# A helical minibinder against a Bacillaceae GRAM domain protein

The target is a GRAM domain-containing protein from Bacillaceae, and the starting design is an 82-residue minibinder.

Target sequence: MIEKKGMVRVSFTELNKETVLINKVNANLFRGMEAVGGKLTITNQRLIFTSHSLNIQAGTTDIPMSEIATVRKRNTMGLIPNGMSVILKNGTEHKFVVWKRDMLIKTILDNMGS

Starting design: DDEEIARNLRRFKRKTKRDMKKLNKAFRKFLKSGGKSKAARRRSIRLMTKISGTILDYAGKIPGQKEKNKLYRAMDKIADEL

Structure prediction before any mutation:
């Protein structure tokens, strides 16, 4: 079942089904002070943010669970208790504003070993 | 459709303008207290939280970043003083 070069990435890994855990909830993703609006989906394998922005093609941010170092609460602008930071192993920080952040944080933490 | 987007934008502007007026009033009270009114500070933070929630609720209902960015920039200036 070991990976071979070319077409043979067909293994037990391909039998793992990606399951949607949280589907298309409203989210803002901060780029500096810009709050990019969109939808956040969480599967057992990754986070998917699709922006509603019209300044380019519909933007999508894909974050595999394996790349996440941790997730924690964040106070937006230092004061507003509605933020969730997804911190990657490479040091990148994705700053989200979401409803029910405790539930989303738990969902991500429970699936980071996928 | 374009008509639904226009209705959502009008509603969004109305709700956030009302709440921004309340926020500015609470912030002015905070400033008049010399930055000492804990009640005015808490109300300002609650109103910023409410406005952020409205921005979130409209995340998929209005296009563009202009209206949202204007609100967050205004709130950031207030937050710097709180």
């Amino acid at each position: 079942m070991i990976e071979k070069k070319g077409m043979v990435r067909v293994s037990f890994t391909e039998l793992n089904k990606e399951t949607v855990l949280i589907n298309k909830v409203n989210a803002n993703l901060f780029r500096g002070m810009e709050a990019v609006g969109g939808k956040l989906t969480i599967t057992n394998q990754r986070l998917i943010f699709t922006s509603h922005s019209l300044n380019i093609q519909a933007g999508t941010t894909d974050i595999p669970m394996s790349e996440i170092a941790t997730v924690r609460k964040r106070n937006t602008m230092g004061l507003i208790p509605n933020g969730m930071s997804v911190i990657l192993k490479n040091g990148t920080e994705h700053k989200f504003v979401v409803w029910k952040r405790d539930m989303l944080i738990k969902t991500i933490l429970d699936n980071m070993g996928s | 459709d374009d008509e639904e987007i226009a209705r959502n934008l009008r509603r969004f502007k109305r709700k956030t303008k009302r709440d921004m007026k309340k926020l500015n009033k609470a912030f002015r009270k905070f400033l008049k207290s010399g930055g000492k009114s804990k009640a005015a500070r808490r109300r300002s933070i609650r109103l910023m939280t409410k406005i952020s929630g409205t921005i979130l609720d409209y995340a998929g209902k209005i296009p563009g970043q202009k209206e949202k960015n204007k609100l967050y920039r205004a709130m950031d200036k207030i937050a710097d003083e709180l």

The binder sits on the target through its second and third helices and the loop between them. On helix 2, Met48 and Thr49 rest on target Ile80, Ser52 hydrogen-bonds to target Asn82, and Leu56 and Asp57 meet the area around target Trp99. The loop lies near target Val36 and Gly37, while helix 3 covers target Phe30, Met33 and Met77.

All structures are computed, and every change in binding reflects how a structure prediction model rates the interface, with nothing measured.

## 1. T49L + L56Y

In binder helix 2, Thr49 touches target Ile80. Leu56 nestles among target Asn26, Ala27, Val97, Val98 and Trp99, its backbone hydrogen-bonded to Asn26. The calculation strongly disfavors this mutant and finds no reliable placement for it. Tyrosine may be too bulky for the leucine's site, although T49L could also contribute.

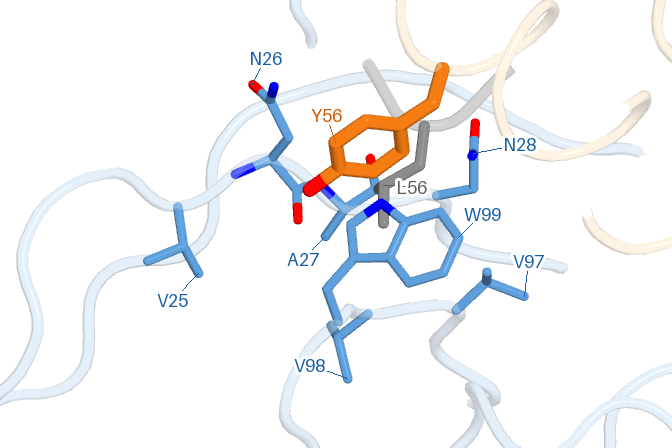
L56Y beside target Asn26, Val97 and Trp99, with the old side chain gray, the new one orange and target residues blue. Only one of the repeated predictions is pictured each time, with dashes for its possible hydrogen bonds; the description keeps to bonds found in a majority of the models.

## 2. R41G

Binder Arg41, in helix 2, only grazes target Leu79. Its replacement is heavily disfavored, leaving the binding mode uncertain. So faint a contact hardly explains this; glycine's flexibility may instead destabilize the helix.

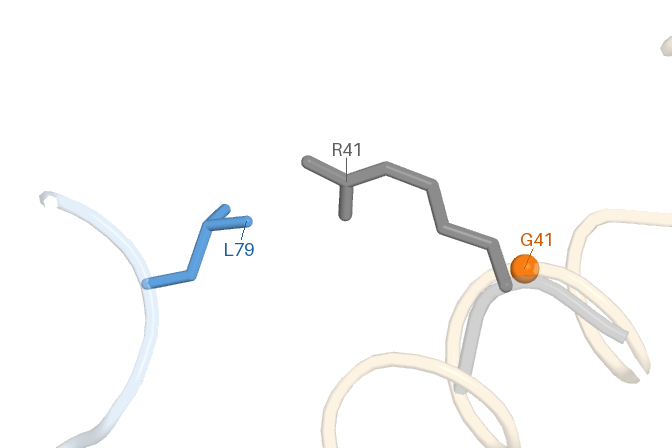
R41G near target Leu79, with the mutant laid onto the starting design's pose.

## 3. D76Q

Asp76 in binder helix 3 lies against target Met33 and Met77. The calculation has no real preference between this mutant and the starting design. Gln76 keeps only the Met77 contact, and removing the charge beside these nonpolar side chains apparently achieves little by itself.

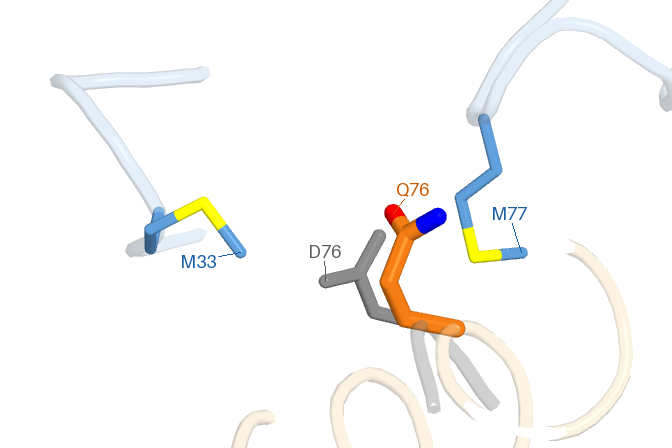
D76Q with target Met33 and Met77.

## 4. L56F + L82I

Binder Leu56 fills the site by target Val97 and Trp99, and the terminal Leu82 leans on target Leu79. The pair is strongly disfavored, and the model cannot dock the mutant with confidence. Phenylalanine lacks tyrosine's hydroxyl, so ring shape is a plausible shared problem, though L82I is not tested separately.

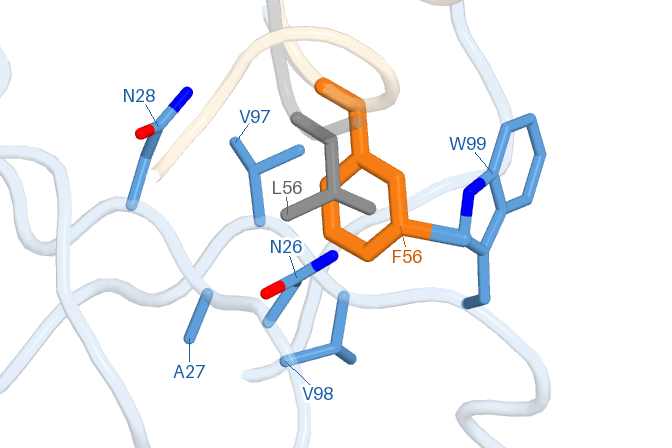
L56F among target Asn26, Ala27, Val97, Val98 and Trp99.

## 5. A79I

Ala79, late in binder helix 3, brushes target Met77 and Leu79. Isoleucine here is disfavored by a wide margin, with no dependable complex predicted. Although the neighbors are hydrophobic, there may be too little room for a branched side chain.

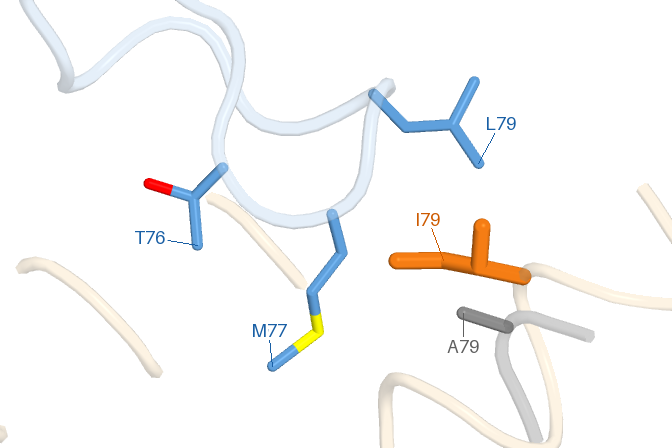
A79I near target Thr76, Met77 and Leu79.

## 6. A59S + D76W

Binder Ala59, in the connecting loop, touches target Asn26 and Gly37, while Asp76 meets target Met33 and Met77. The calculation favors this mutant, which becomes the best design so far, and both replacements carry forward.

Ser59 still touches target Asn26 and adds hydrogen bonds to target His52 and the Gly38 backbone. Trp76 lies on both methionines. Binder Tyr72 gains a hydrogen bond to target Asn28, while binder Asn69 loses one to the target Ala35 backbone. A small hydroxyl suits the polar groups, and an indole suits flexible methionines, so either replacement could be responsible.

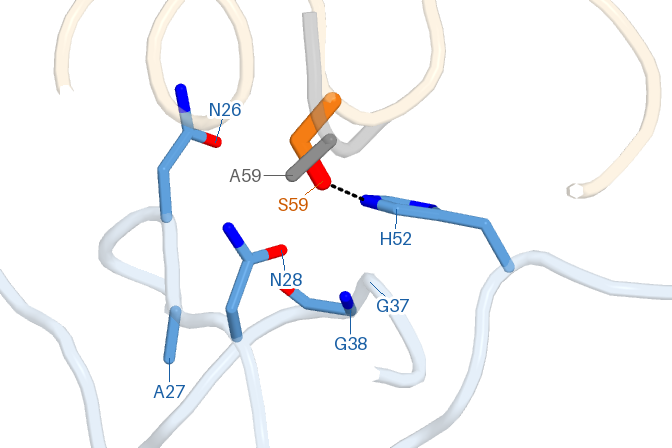
A59S with target Asn26, Gly37, Gly38 and His52.

## 7. Y72A + R73L

In binder helix 3, Tyr72 covers target Phe30, Ala35 and Met77 and hydrogen-bonds to target Asn28. Arg73 just reaches target Glu34. Against the best design so far, the mutant is sharply disfavored.

Ala72 scarcely meets Met77, and Leu73 has no lasting contact. Binder Asn69 gains a hydrogen bond to Glu34, but binder Leu56 and Ser59 slip off target Val97 and Asn26, respectively. Uncovering the hydrophobic patch is a likely cost, perhaps compounded by losing the positive charge near Glu34.

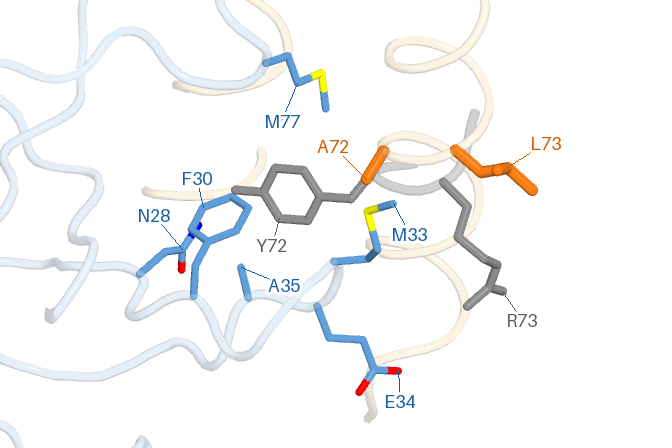
Y72A + R73L near target Asn28, Phe30, Glu34, Ala35 and Met77.

## 8. I45V + W76I

Ile45 of binder helix 2 rests on target Leu79, and Trp76 on target Met33 and Met77. This combination is disfavored by the calculation. Both new residues keep those partners, although binder Ser59 no longer touches target Asn26. The smaller side chains probably bury less surface, but their effects cannot be separated.

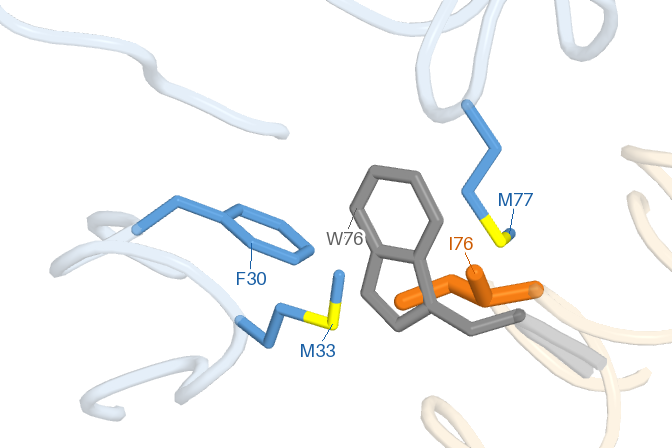
W76I beside target Phe30, Met33 and Met77.

## 9. S59H + A79W

Binder Ser59 touches target Asn26 and hydrogen-bonds to target His52 and the Gly38 backbone. Ala79 lightly contacts target Met77 and Leu79. The calculation weighs heavily against the mutant and settles on no trustworthy arrangement. Either ring could crowd the interface, and A79I already suggests limited space at position 79.

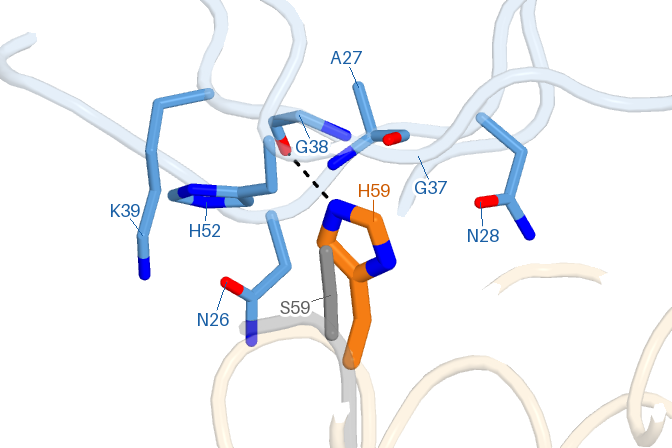
S59H near target Asn26, Gly37, Gly38 and His52.

## 10. Q65D

In the best design so far, binder loop residue Gln65 only skims target Ala35, Val36, Gly37 and Ser53. Aspartate is favored by the calculation and is kept.

Asp65 sits against Val36 and hydrogen-bonds to the Gly37 backbone. Binder Asn69 recovers its bond to the Ala35 backbone, and binder Arg73 forms a salt bridge with target Glu34. The short carboxylate probably accepts a bond from an exposed strand amide, helping to seat the start of helix 3.

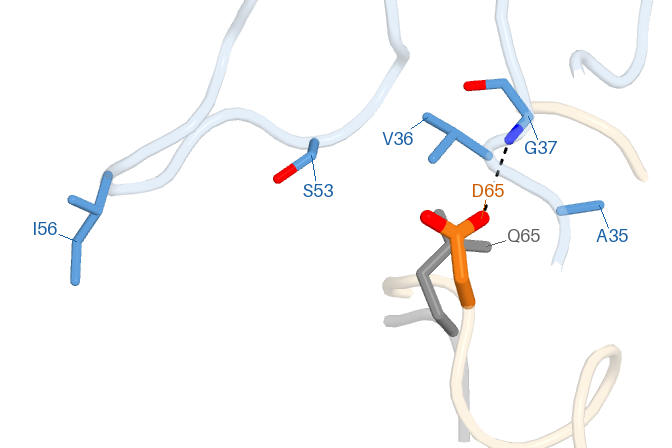
Q65D with target Ala35, Val36, Gly37 and Ser53.

## 11. F30Y + Y58A

Neither binder Phe30, in helix 1, nor binder Tyr58, in helix 2, makes persistent contact with the target. The mutant is neither favored nor disfavored, and is not kept. Both new side chains also stay clear of the target, which likely explains the tolerance.

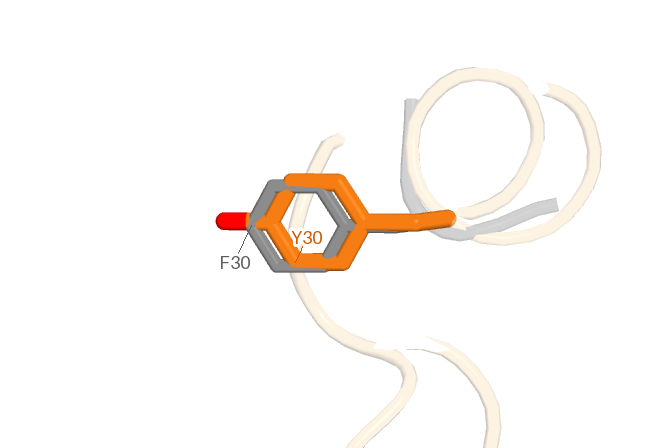
F30Y in the binder, with no target residue close enough to draw.

## 12. K61L + K68A

Binder Lys61, in the loop, has no regular target partner, and Lys68, in helix 3, grazes target Asn28 and Gly37. The calculation favors the double replacement, making this the best design so far.

Neither Leu61 nor Ala68 holds a target contact, so the contacts do not explain the gain. Reduced positive charge or a steadier loop and helix are possibilities.

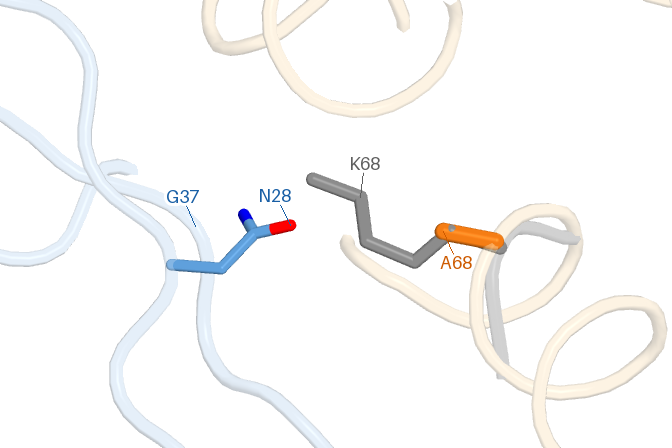
K68A near target Asn28 and Gly37.

## 13. R41E + Y72N

Binder Arg41 brushes target Leu79, while Tyr72 bonds to target Asn28 and covers target Phe30, Ala35 and Met77. The calculation rates the mutant about level with the best design so far, which stays in place.

Glu41 makes no sustained contact, and Asn72 retains Phe30 and Met77. Binder Trp76 and Ala79 lose interactions they had acquired, a bond to the target Met33 backbone and contact with Met77, respectively. Position 72 apparently need not be aromatic if it still reaches the patch. Tolerance of glutamate, a good helix former, also fits a structural explanation for R41G.

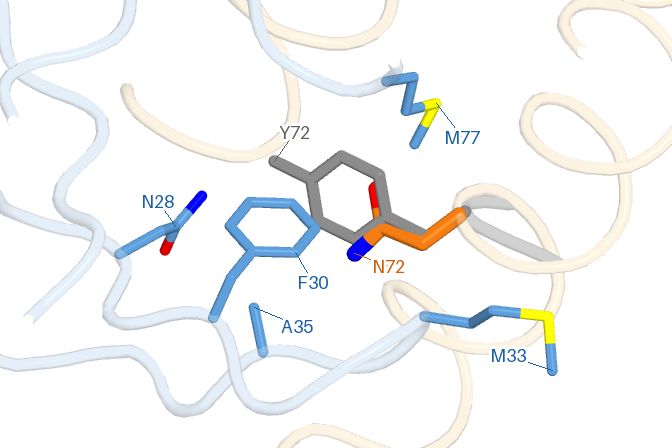
Y72N with target Asn28, Phe30, Ala35 and Met77.

## 14. L56Q + Y72W

Binder Leu56 occupies the site by target Val97 and Trp99, and Tyr72 spans target Asn28, Phe30, Ala35 and Met77. Together, the replacements are strongly disfavored.

Gln56 adds hydrogen bonds to Asn28 and the Val97 backbone but no longer fits against target Asn26, Ala27 or Val98. Trp72 keeps the nonpolar contacts without the Asn28 bond. The new polar bonds may not repay the loss of leucine's fit, though the tryptophan could share the blame.

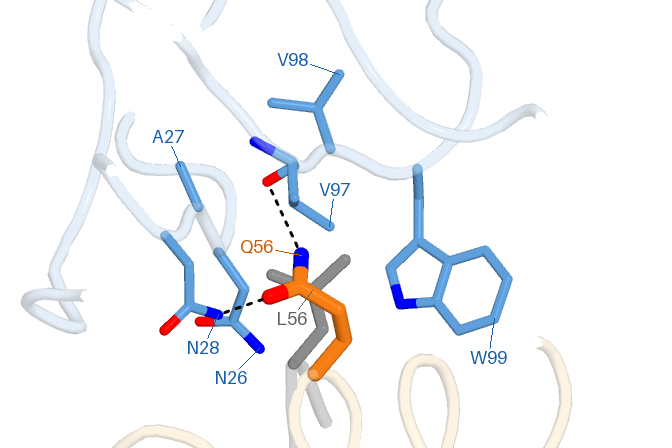
L56Q among target Asn26, Asn28, Val97 and Trp99.

## 15. S59Q + N69D

Binder Ser59 bonds to target His52 and the Gly38 backbone. Asn69, in helix 3, touches target Glu34 and bonds to the Ala35 backbone. The calculation disfavors this mutant.

Gln59 trades serine's bonds for one to target Asn28 and a contact with Gly37, while Asp69 hardly reaches Ala35. Also gone are the binder's Asp65 contact with Val36, Arg73 salt bridge and Trp76 bond to Met33. Aspartate cannot donate a side-chain hydrogen bond and may repel Glu34, while glutamine may be too long for serine's niche.

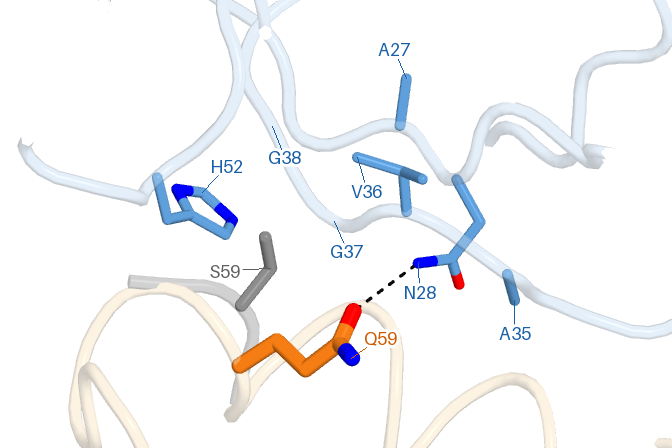
S59Q near target Asn28, Gly37, Gly38 and His52.

## 16. I55A + L56H

In binder helix 2, Ile55 skims target Asn28, and Leu56 sits among target Asn26, Ala27, Val97, Val98 and Trp99. This mutant is disfavored by a large margin.

Ala55 still skims Asn28. His56 adds a bond to the Asn26 backbone but loses Ala27 and Val98. Binder Asp57 stops resting against Trp99, and binder Ser59 loses its bond to target Gly38. A flat, polar ring probably fits poorly here, although trimming Ile55 might also loosen the binder's fold.

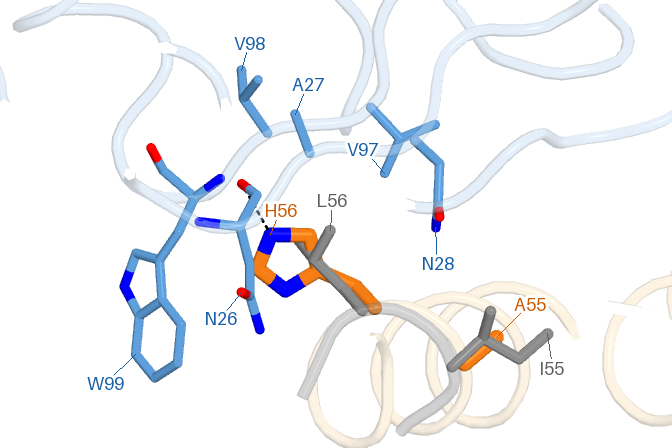
I55A + L56H near target Asn26, Asn28, Val97 and Trp99.

## 17. G53E + N69T

Binder Gly53, in helix 2, barely reaches target Trp99, while Asn69 touches target Glu34 and bonds to the Ala35 backbone. The calculation is essentially indifferent, and the mutant is not adopted.

Glu53 lies against Trp99, and Thr69 preserves asparagine's interactions. The binder Asp57 backbone gains a bond to target Asn26, binder Ser59 shifts from target Gly38 and His52 to Asn28 and Gly37, and the Arg73 salt bridge disappears. These gains and losses may cancel.

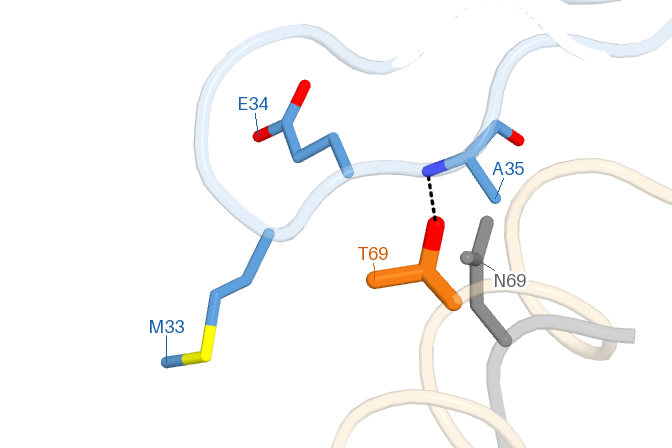
N69T with target Met33, Glu34 and Ala35.

## The final design and what the target wants

The best design overall is mutant 12, which carries A59S + K61L + Q65D + K68A + D76W. It is strongly favored over the starting design and has a confidently predicted interface.

Final design: DDEEIARNLRRFKRKTKRDMKKLNKAFRKFLKSGGKSKAARRRSIRLMTKISGTILDYSGLIPGDKEANKLYRAMWKIADEL

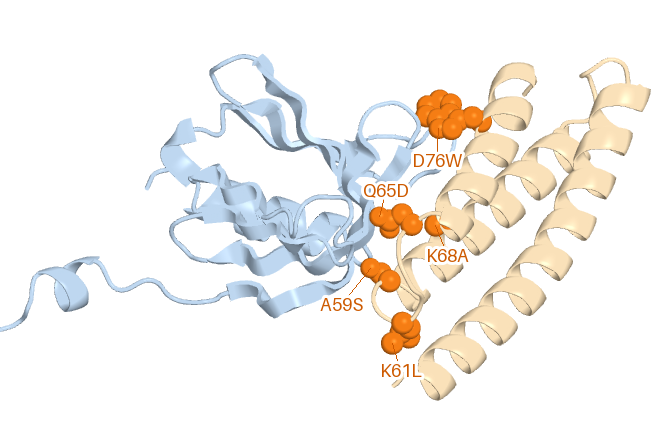
The final complex, with the target pale blue, the binder pale orange and side chains that differ from the start as orange spheres.

The predictions favor leucine at binder position 56, beside target Val97 and Trp99. Every aromatic or polar substitute is strongly disfavored, though each comes with a second replacement. The binder's hydrophobic coverage extends through Ile45, Met48, Thr49 and Leu82 on target Leu79 and Ile80, and through Tyr72, Met75 and Trp76 on the target's Phe30, Met33 and Met77 patch. Position 72 appears to need more reach than alanine offers, position 76 suits a broad side chain, and position 79 is best left small.

Along the target stretch from Glu34 to Gly38, the calculation favors short polar binder residues: serine at 59, aspartate at 65 and a neutral hydrogen-bond donor, asparagine or threonine, at 69. Leu61 and Ala68 are favored as a pair for reasons the contacts leave open.

The predictions argue against glycine at binder position 41, bulk at 79 and, less certainly, long side chains at 59 or negative charge at 69. Extra hydrogen bonds appear to be a poor trade for a snug hydrophobic fit at position 56.